Client: The target is ATPase P from Bacillota: MDKVLVYDIPGRGTLEIRHLVLDLNGTIAFQGKIRESTRRLINELSRRVKVYVLTADTRGKAHHLCSSLEAEVCLIEKGREKEGKAEFIREKGSGETIALGNGDNDQLMLEASLLGIVVLGEEGCSVPSLLKADMVVKDVDTALGILLDPDTLKATLRG

The starting minibinder is: GDDDDESEDRKEIFEEAYREIQEALEEEDGDDDNVSLEFESKKNGKRGSLLIFVFERKDLEQFAKMMKELMEEMEEFFEEERRRRRRR

Modelled complex:
């Protein structure tokens, strides 16, 4: 079965989302931890859309932290994170992808995505990423919850 | 230029969002778990761009503090951009 989130947005048409791309550190993980609520929301979303976690961390660290996530962990080349993340978005199909990010290395992938969401976290976010985002949330769980509820997303994007 | 206009537009949106968050804090009696603020972004060549802020009411004070800090960082960012453009 194809995993597709379908959102019918009055005035914007039908959005078919096939890829949810999550930055790891600073976005879904803080101080080396992913909250249980965040894990549950990601795993619930994974039943409805293909979920990816992007990181330049080592394979061992990434898999340890993400071991209970139903998501594909994708390693991004160190030293090219900004460009590598954007290339990942374009390869999957910008028009079918939602991305969540926070830091300077996320700015190009947020811009390349159909819907770029910046998560402020406790220390804020990169200004370049903030300037390129379509949606700003304080808590990553807020964004994930909105994505799980098509009526909420429809209302948020419609105005 | 185009980049300057979009950056100033975003800055003005953030200032307005900050004011609306401050007003929401004074109202205390909201029933919504989530508060949503929507602004039309002025992007060259693209119509209907939106910038949307979504936060939970319990987070309003933290969000307001973060927005104030972000506005300060944005001012520094724009000042640095102006200096860079004056250099040859």
């Amino acid at each position: 079965m194809d995993k597709v989130l379908v959102y019918d947005i009055p005035g914007r048409g039908t959005l078919e989302i096939r890829h949810l791309v999550l930055d790891l550190n600073g976005t879904i993980a803080f101080q080396g931890k992913i909250r249980e609520s965040t894990r549950r929301l990601i795993n619930e979303l994974s039943r409805r859309v293909k979920v990816y976690v992007l990181t330049a961390d080592t394979r061992g660290k990434a898999h340890h932290l993400c071991s209970s996530l139903e998501a594909e962990v994708c390693l991004i080349e160190k030293g090219r994170e900004k460009e590598g993340k954007a290339e990942f978005i374009r390869e999957k199909g910008s028009g079918e992808t939602i991305a969540l990010g926070n830091g300077d290395n996320d700015q190009l992938m947020l811009e390349a995505s159909l819907l770029g969401i910046v998560v402020l976290g406790e220390e804020g976010c990169s200004v370049p990423s903030l300037l390129k985002a379509d949606m700003v949330v304080k808590d990553v769980d807020t964004a994930l919850g909105i994505l799980l509820d098509p009526d909420t997303l429809k209302a948020t994007l419609r105005g | 230029g185009d980049d300057d206009d979009e950056s100033e537009d975003r800055k003005e949106i953030f200032e307005e969002a900050y004011r609306e968050i401050q007003e929401a804090l004074e109202e205390e009696d909201g029933d919504d778990d989530n508060v949503s603020l929507e602004f039309e972004s002025k992007k060259n060549g693209k119509r209907g761009s939106l910038l949307i802020f979504v936060f939970e009411r319990k987070d309003l004070e933290q969000f307001a503090k973060m927005m104030k800090e972000l506005m300060e960082e944005m001012e520094e960012f724009f000042e640095e951009e102006r200096r860079r453009r004056r250099r040859r």

Where do they meet?

Consultant: Binder strand 2 pairs with the target backbone at D134 and V136. Helix 2 covers target L120, V127 and L130, while binder R10, on helix 1, hydrogen-bonds to the backbone around L131. Residues numbered above 100 are always the target's, and mutations are always the binder's. All structures and binding effects here are computed predictions, not experimental findings.

Client: What does I52Y+M66N do? I52, on strand 2, touches T156 and L157, and M66, on helix 2, touches L120 and E122.

Consultant: It is predicted to weaken binding. Y52 adds contact with M135 and a hydrogen bond to the L157 backbone, while N66 trades its packing for a hydrogen bond to the G121 backbone. Uncovering hydrophobic L120 may outweigh those gains.

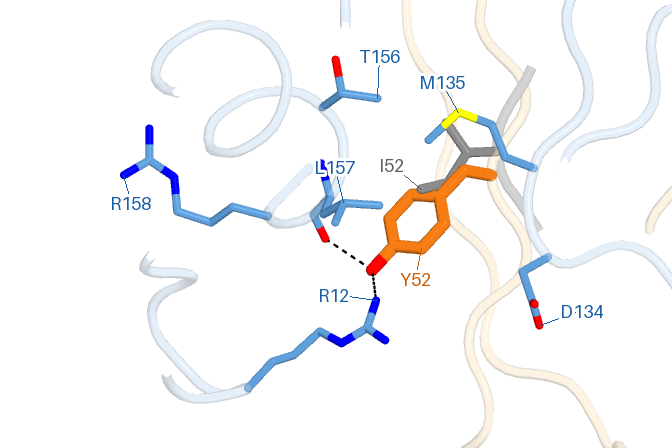
I52Y near target M135, T156 and L157, with the old side chain gray, the new one orange and target residues blue. Dashes in these pictures mark polar contacts in a single prediction; the text goes by what most predictions agree on, which may be fewer bonds.

Client: And I52V+M66Y+F78S? It changes the same two positions, plus F78 on helix 2, which has no lasting contact.

Consultant: This step is also predicted to weaken binding. The complex has no reliable modelled arrangement, so contacts cannot explain why.

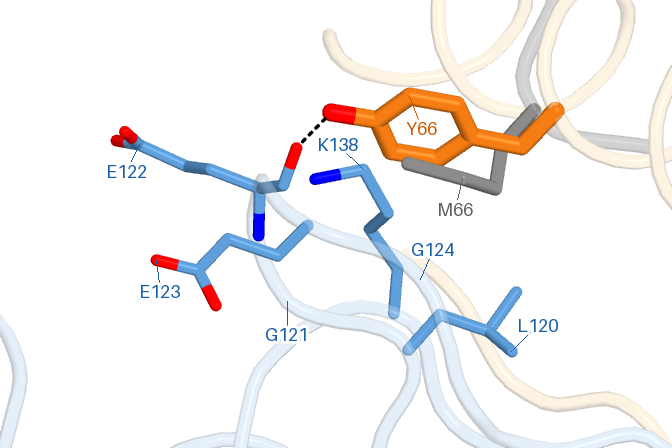
M66Y with target L120, E122 and K138.

Client: What about I52V+V54T? V54, on strand 2, pairs with V136 and rests against I146.

Consultant: Binding is predicted to weaken. The strand pairing survives, but V52 loses L157 and T54 loses I146. Threonine's hydroxyl may suit that nonpolar spot poorly.

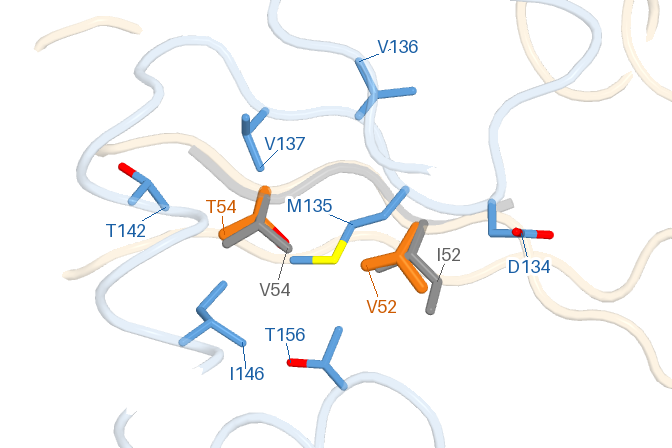
I52V and V54T beside target V136, I146 and T156.

Client: On helix 2, F63 lies against L120 and K138, while E73 grazes C125 and V127. How does F63N+E73I fare?

Consultant: It is predicted to weaken binding greatly, and the binder cannot be placed with confidence. Losing the aromatic cover over L120 is a plausible cause, though E73I may contribute.

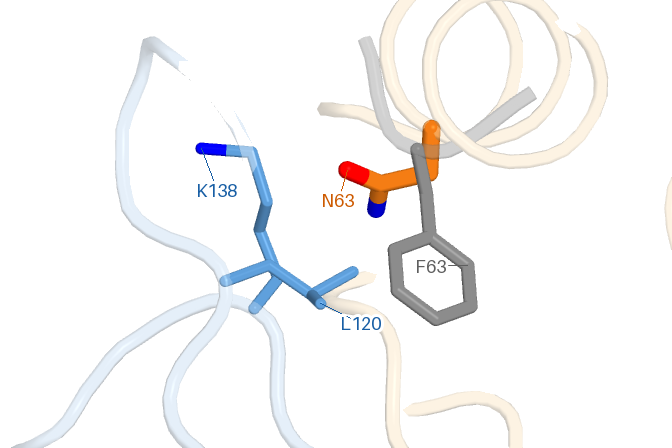
F63N laid onto the parent's pose, beside target L120 and K138.

Client: And L51A+Q62G? L51, on strand 2, brushes A133 through V136, and Q62, on helix 2, just reaches K138.

Consultant: The pair is predicted to weaken binding, so the starting design remains the parent. A51 only skims D134 and G62 loses contact. Binder I52 gains M135, but binder R10 loses its bond to L130. Glycine may also destabilize the helix.

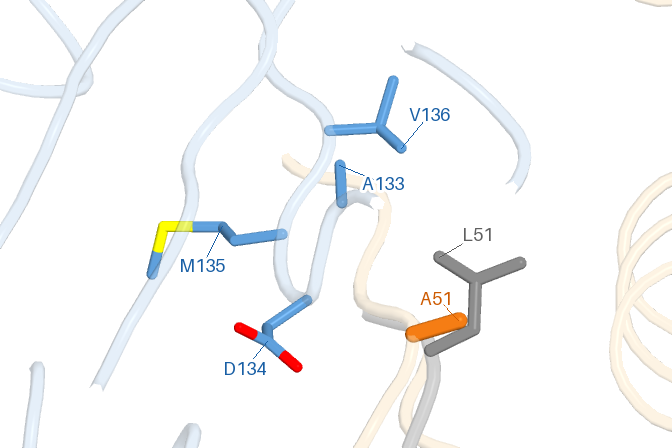
L51A alongside target A133 through V136.

Client: E38, on strand 1, hydrogen-bonds to the G159 backbone, and I52 still touches T156 and L157. What happens with E38S+I52T?

Consultant: This step is predicted to strengthen binding and becomes the parent. S38 lightly touches T156, R158 and G159, and T52 keeps only the strand pairing. Binder F77 gains P128, while binder R10 loses its L130 bond. These contacts do not readily explain the gain. Smaller polar side chains may fit the target's tail more easily.

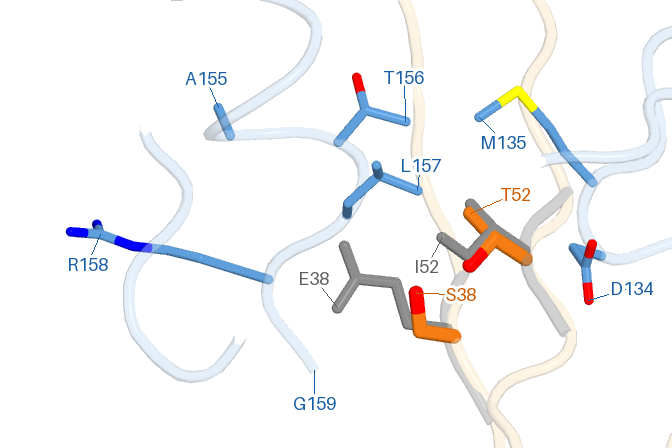
I52T and E38S near target D134, T156 and G159.

Client: What of D3E+L50R? D3, on helix 1, has no stable contact, and L50, on strand 2, now grazes D134, L157 and G159.

Consultant: Against the new parent, it is predicted to weaken binding. E3 stays unengaged, R50 hydrogen-bonds to the L157 backbone, and binder L51 gains V136. Those added contacts leave the loss unexplained.

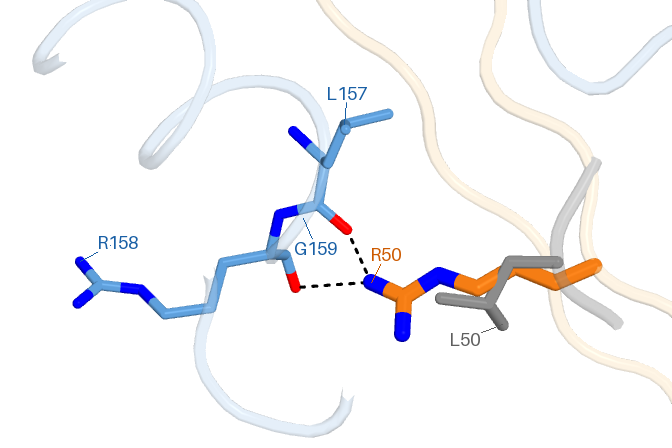
L50R beside target L157, R158 and G159.

Client: In this parent, Q62 touches and hydrogen-bonds to K138, and E73 brushes C125 and V127. How does Q62R+E73D fare?

Consultant: These mutations are predicted to weaken binding. R62 forms a salt bridge with E122 but lies against the positive K138, so repulsion may offset the benefit. D73 only grazes V127, and binder R10 regains its L130 bond.

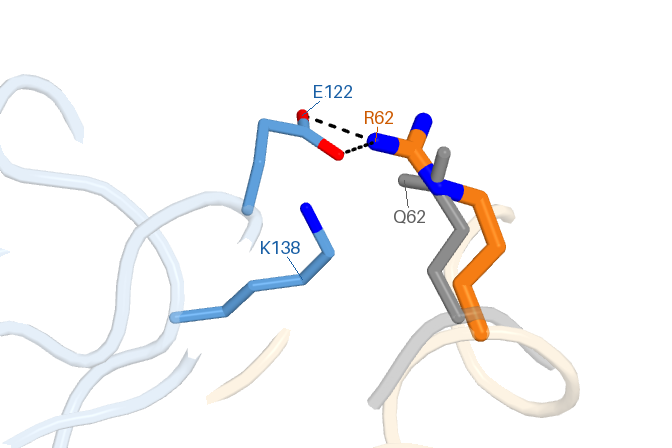
Q62R with target E122 and K138.

Client: And E20K+L50R? E20, on helix 1, makes no lasting contact, and L50 still skims D134, L157 and G159.

Consultant: Again binding is predicted to weaken. K20 stays unengaged, and R50 once more hydrogen-bonds to the L157 backbone. As the mutation shared with D3E+L50R, L50R is the suspect, perhaps because it brings positive charge near the target's R12 and R158.

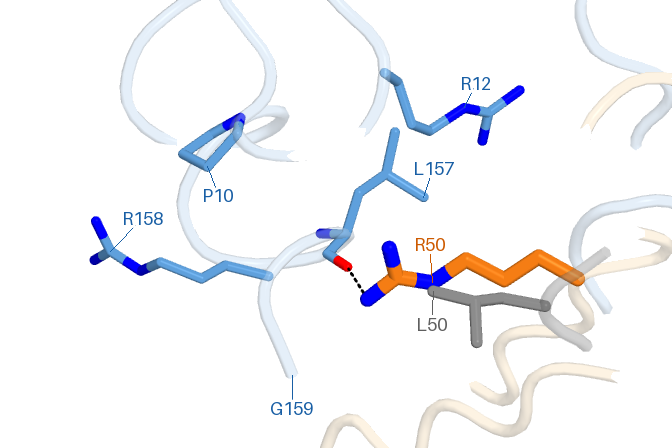
L50R near target P10, R12, L157 and R158.

Client: How about R47P+E69M+F77Y? R47, on strand 2, and E69, on helix 2, lack steady contacts. F77, further along helix 2, covers V127, P128 and L131.

Consultant: Predicted binding is essentially unchanged, so the parent stays. P47 remains unengaged, M69 skims E123 and G124, and Y77 keeps V127 and L131 but loses P128. Binder K43 gains packing against D134, and binder M66 against E123 and G124. Either aromatic ring seems acceptable at 77, although opposing effects could cancel.

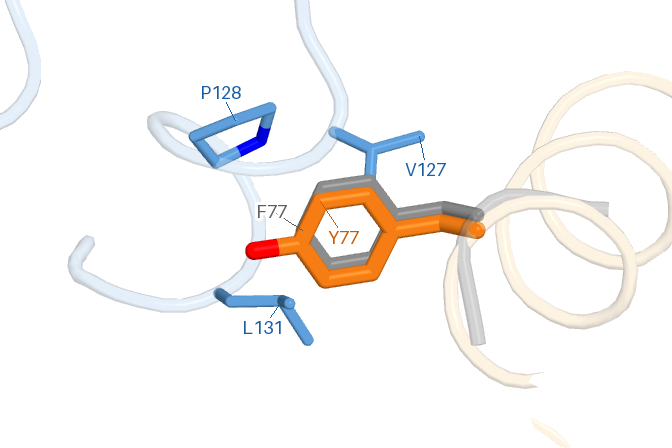
F77Y beside target V127, P128 and L131.

Client: K43, on strand 1, has a salt bridge to D134 and a hydrogen bond to the K132 backbone. V54 now touches M135 and I146. What does K43E+V54T do?

Consultant: The combination is predicted to weaken binding. E43 loses its contacts, plausibly repelled by D134. T54 keeps I146 and swaps M135 for T142, while binder T52 gains T156 and binder F77 loses P128. Both the charge reversal and the hydroxyl may cost something.

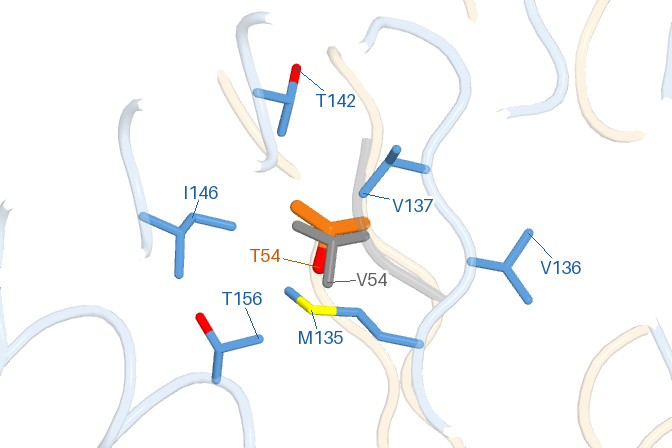
V54T among target M135, T142 and I146.

Client: And K43E+L51K? In this parent, L51 rests against D134, the salt-bridge partner of K43.

Consultant: That is predicted to weaken binding sharply. E43 disengages again. K51 hydrogen-bonds to the backbone of L130, L131 and A133, while binder R10 loses its L131 bond and binder F14 gains packing there. The lysine may compete with R10 for the same backbone oxygens.

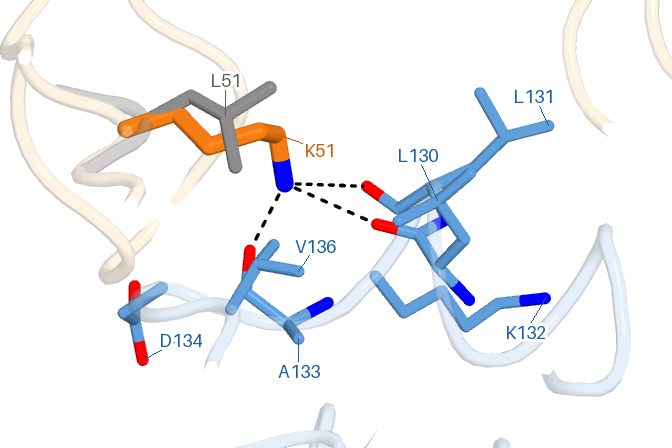
L51K near target L130, L131, A133 and D134.

Client: What about F53W+E56H+L70Y? On strand 2, F53 contacts V136 and E56 grazes T142. L70, on helix 2, sits against L120, C125 and L130.

Consultant: Binding is predicted to weaken greatly, with no dependable pose to inspect. Larger rings at 53 and 70 may overcrowd the interface, but the three mutations cannot be separated.

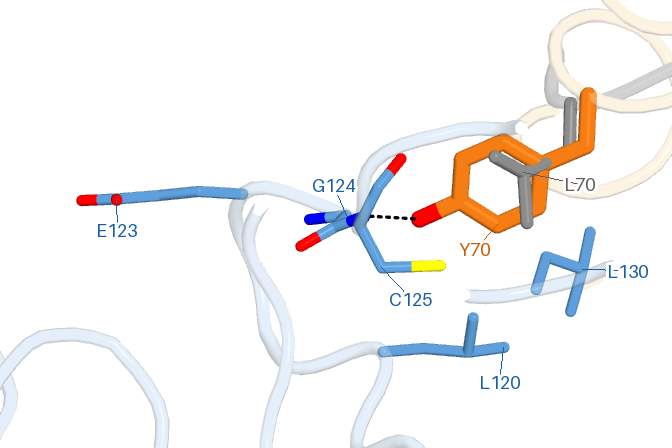
L70Y with target L120, C125 and L130.

Client: And V54A+M66L+L70M? V54 touches M135 and I146, M66 now touches L120 and K138, and L70 touches L120, C125 and L130.

Consultant: Together they are predicted to strengthen binding, and all three carry forward. A54 keeps only its backbone pairing with V136. L66 holds L120 and K138 and adds E123. M70 leaves L120, keeps C125 and L130, and reaches G124 and V127. Binder S36 and T52 both gain T156. A smaller residue at 54 and a flexible one at 70 may let the surfaces settle together, though no single mutation can take the credit.

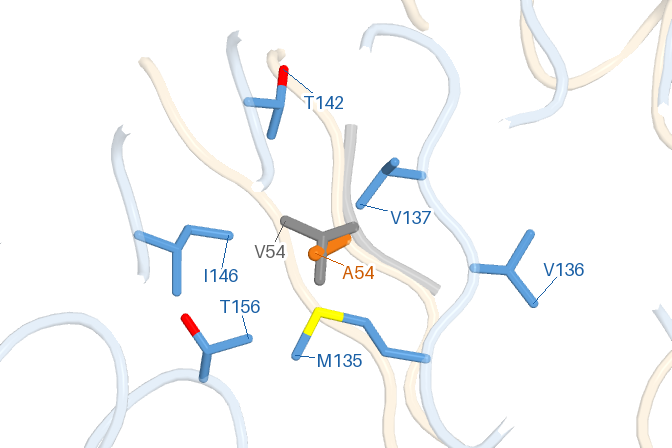
V54A near target M135, V136 and I146.

Client: What does N34L+E73R do? N34, on strand 1, has no lasting contact, and E73 still only brushes C125 and V127.

Consultant: It is predicted to strengthen binding, making it the parent. L34 packs against I146, and R73 hydrogen-bonds to the E123 backbone. Leucine may restore the hydrophobic cover given up at 54, and arginine may suit this acidic loop better than glutamate does.

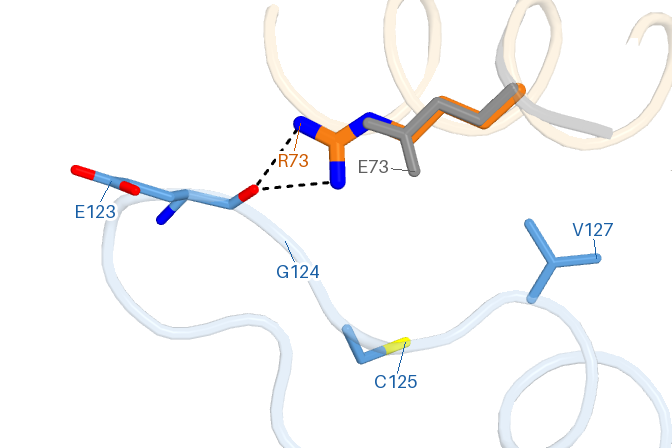
E73R beside target E123, G124, C125 and V127.

Client: Which design is best overall?

Consultant: The one carrying N34L+E38S+I52T+V54A+M66L+L70M+E73R. It is predicted to bind far more strongly than the start, and its interface is modelled with confidence. Its sequence is: GDDDDESEDRKEIFEEAYREIQEALEEEDGDDDLVSLSFESKKNGKRGSLLTFAFERKDLEQFAKLMKEMMERMEEFFEEERRRRRRR

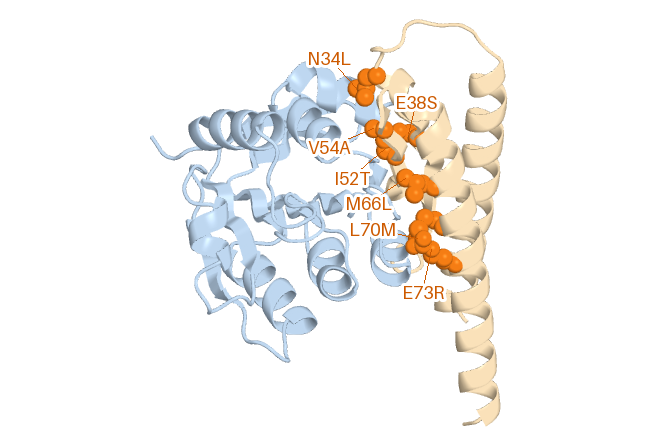
The final complex, with the target pale blue, the binder pale orange and the side chains that differ from the start as orange spheres.

Client: So what does this target want from a binder?

Consultant: The predictions favor a strand whose backbone pairs with D134 and V136 through positions 52 and 54. Small side chains suffice there, with threonine at 52, alanine at 54 and serine nearby at 38, while leucine at 34 covers I146. They also favor a hydrophobic helix face, made of binder F63, L66, M70, M74 and F77, over L120, V127, L130 and L131. Around it, binder R10 and R73 bond to the target backbone, K43 pairs with D134, and neutral Q62 meets K138.

They disfavor asparagine at 63 or 66, threonine at 54, larger rings at 53 and 70, negative charge at 43, and positive charge at 50, 51 or 62. Every step combines mutations, so each preference is an inference.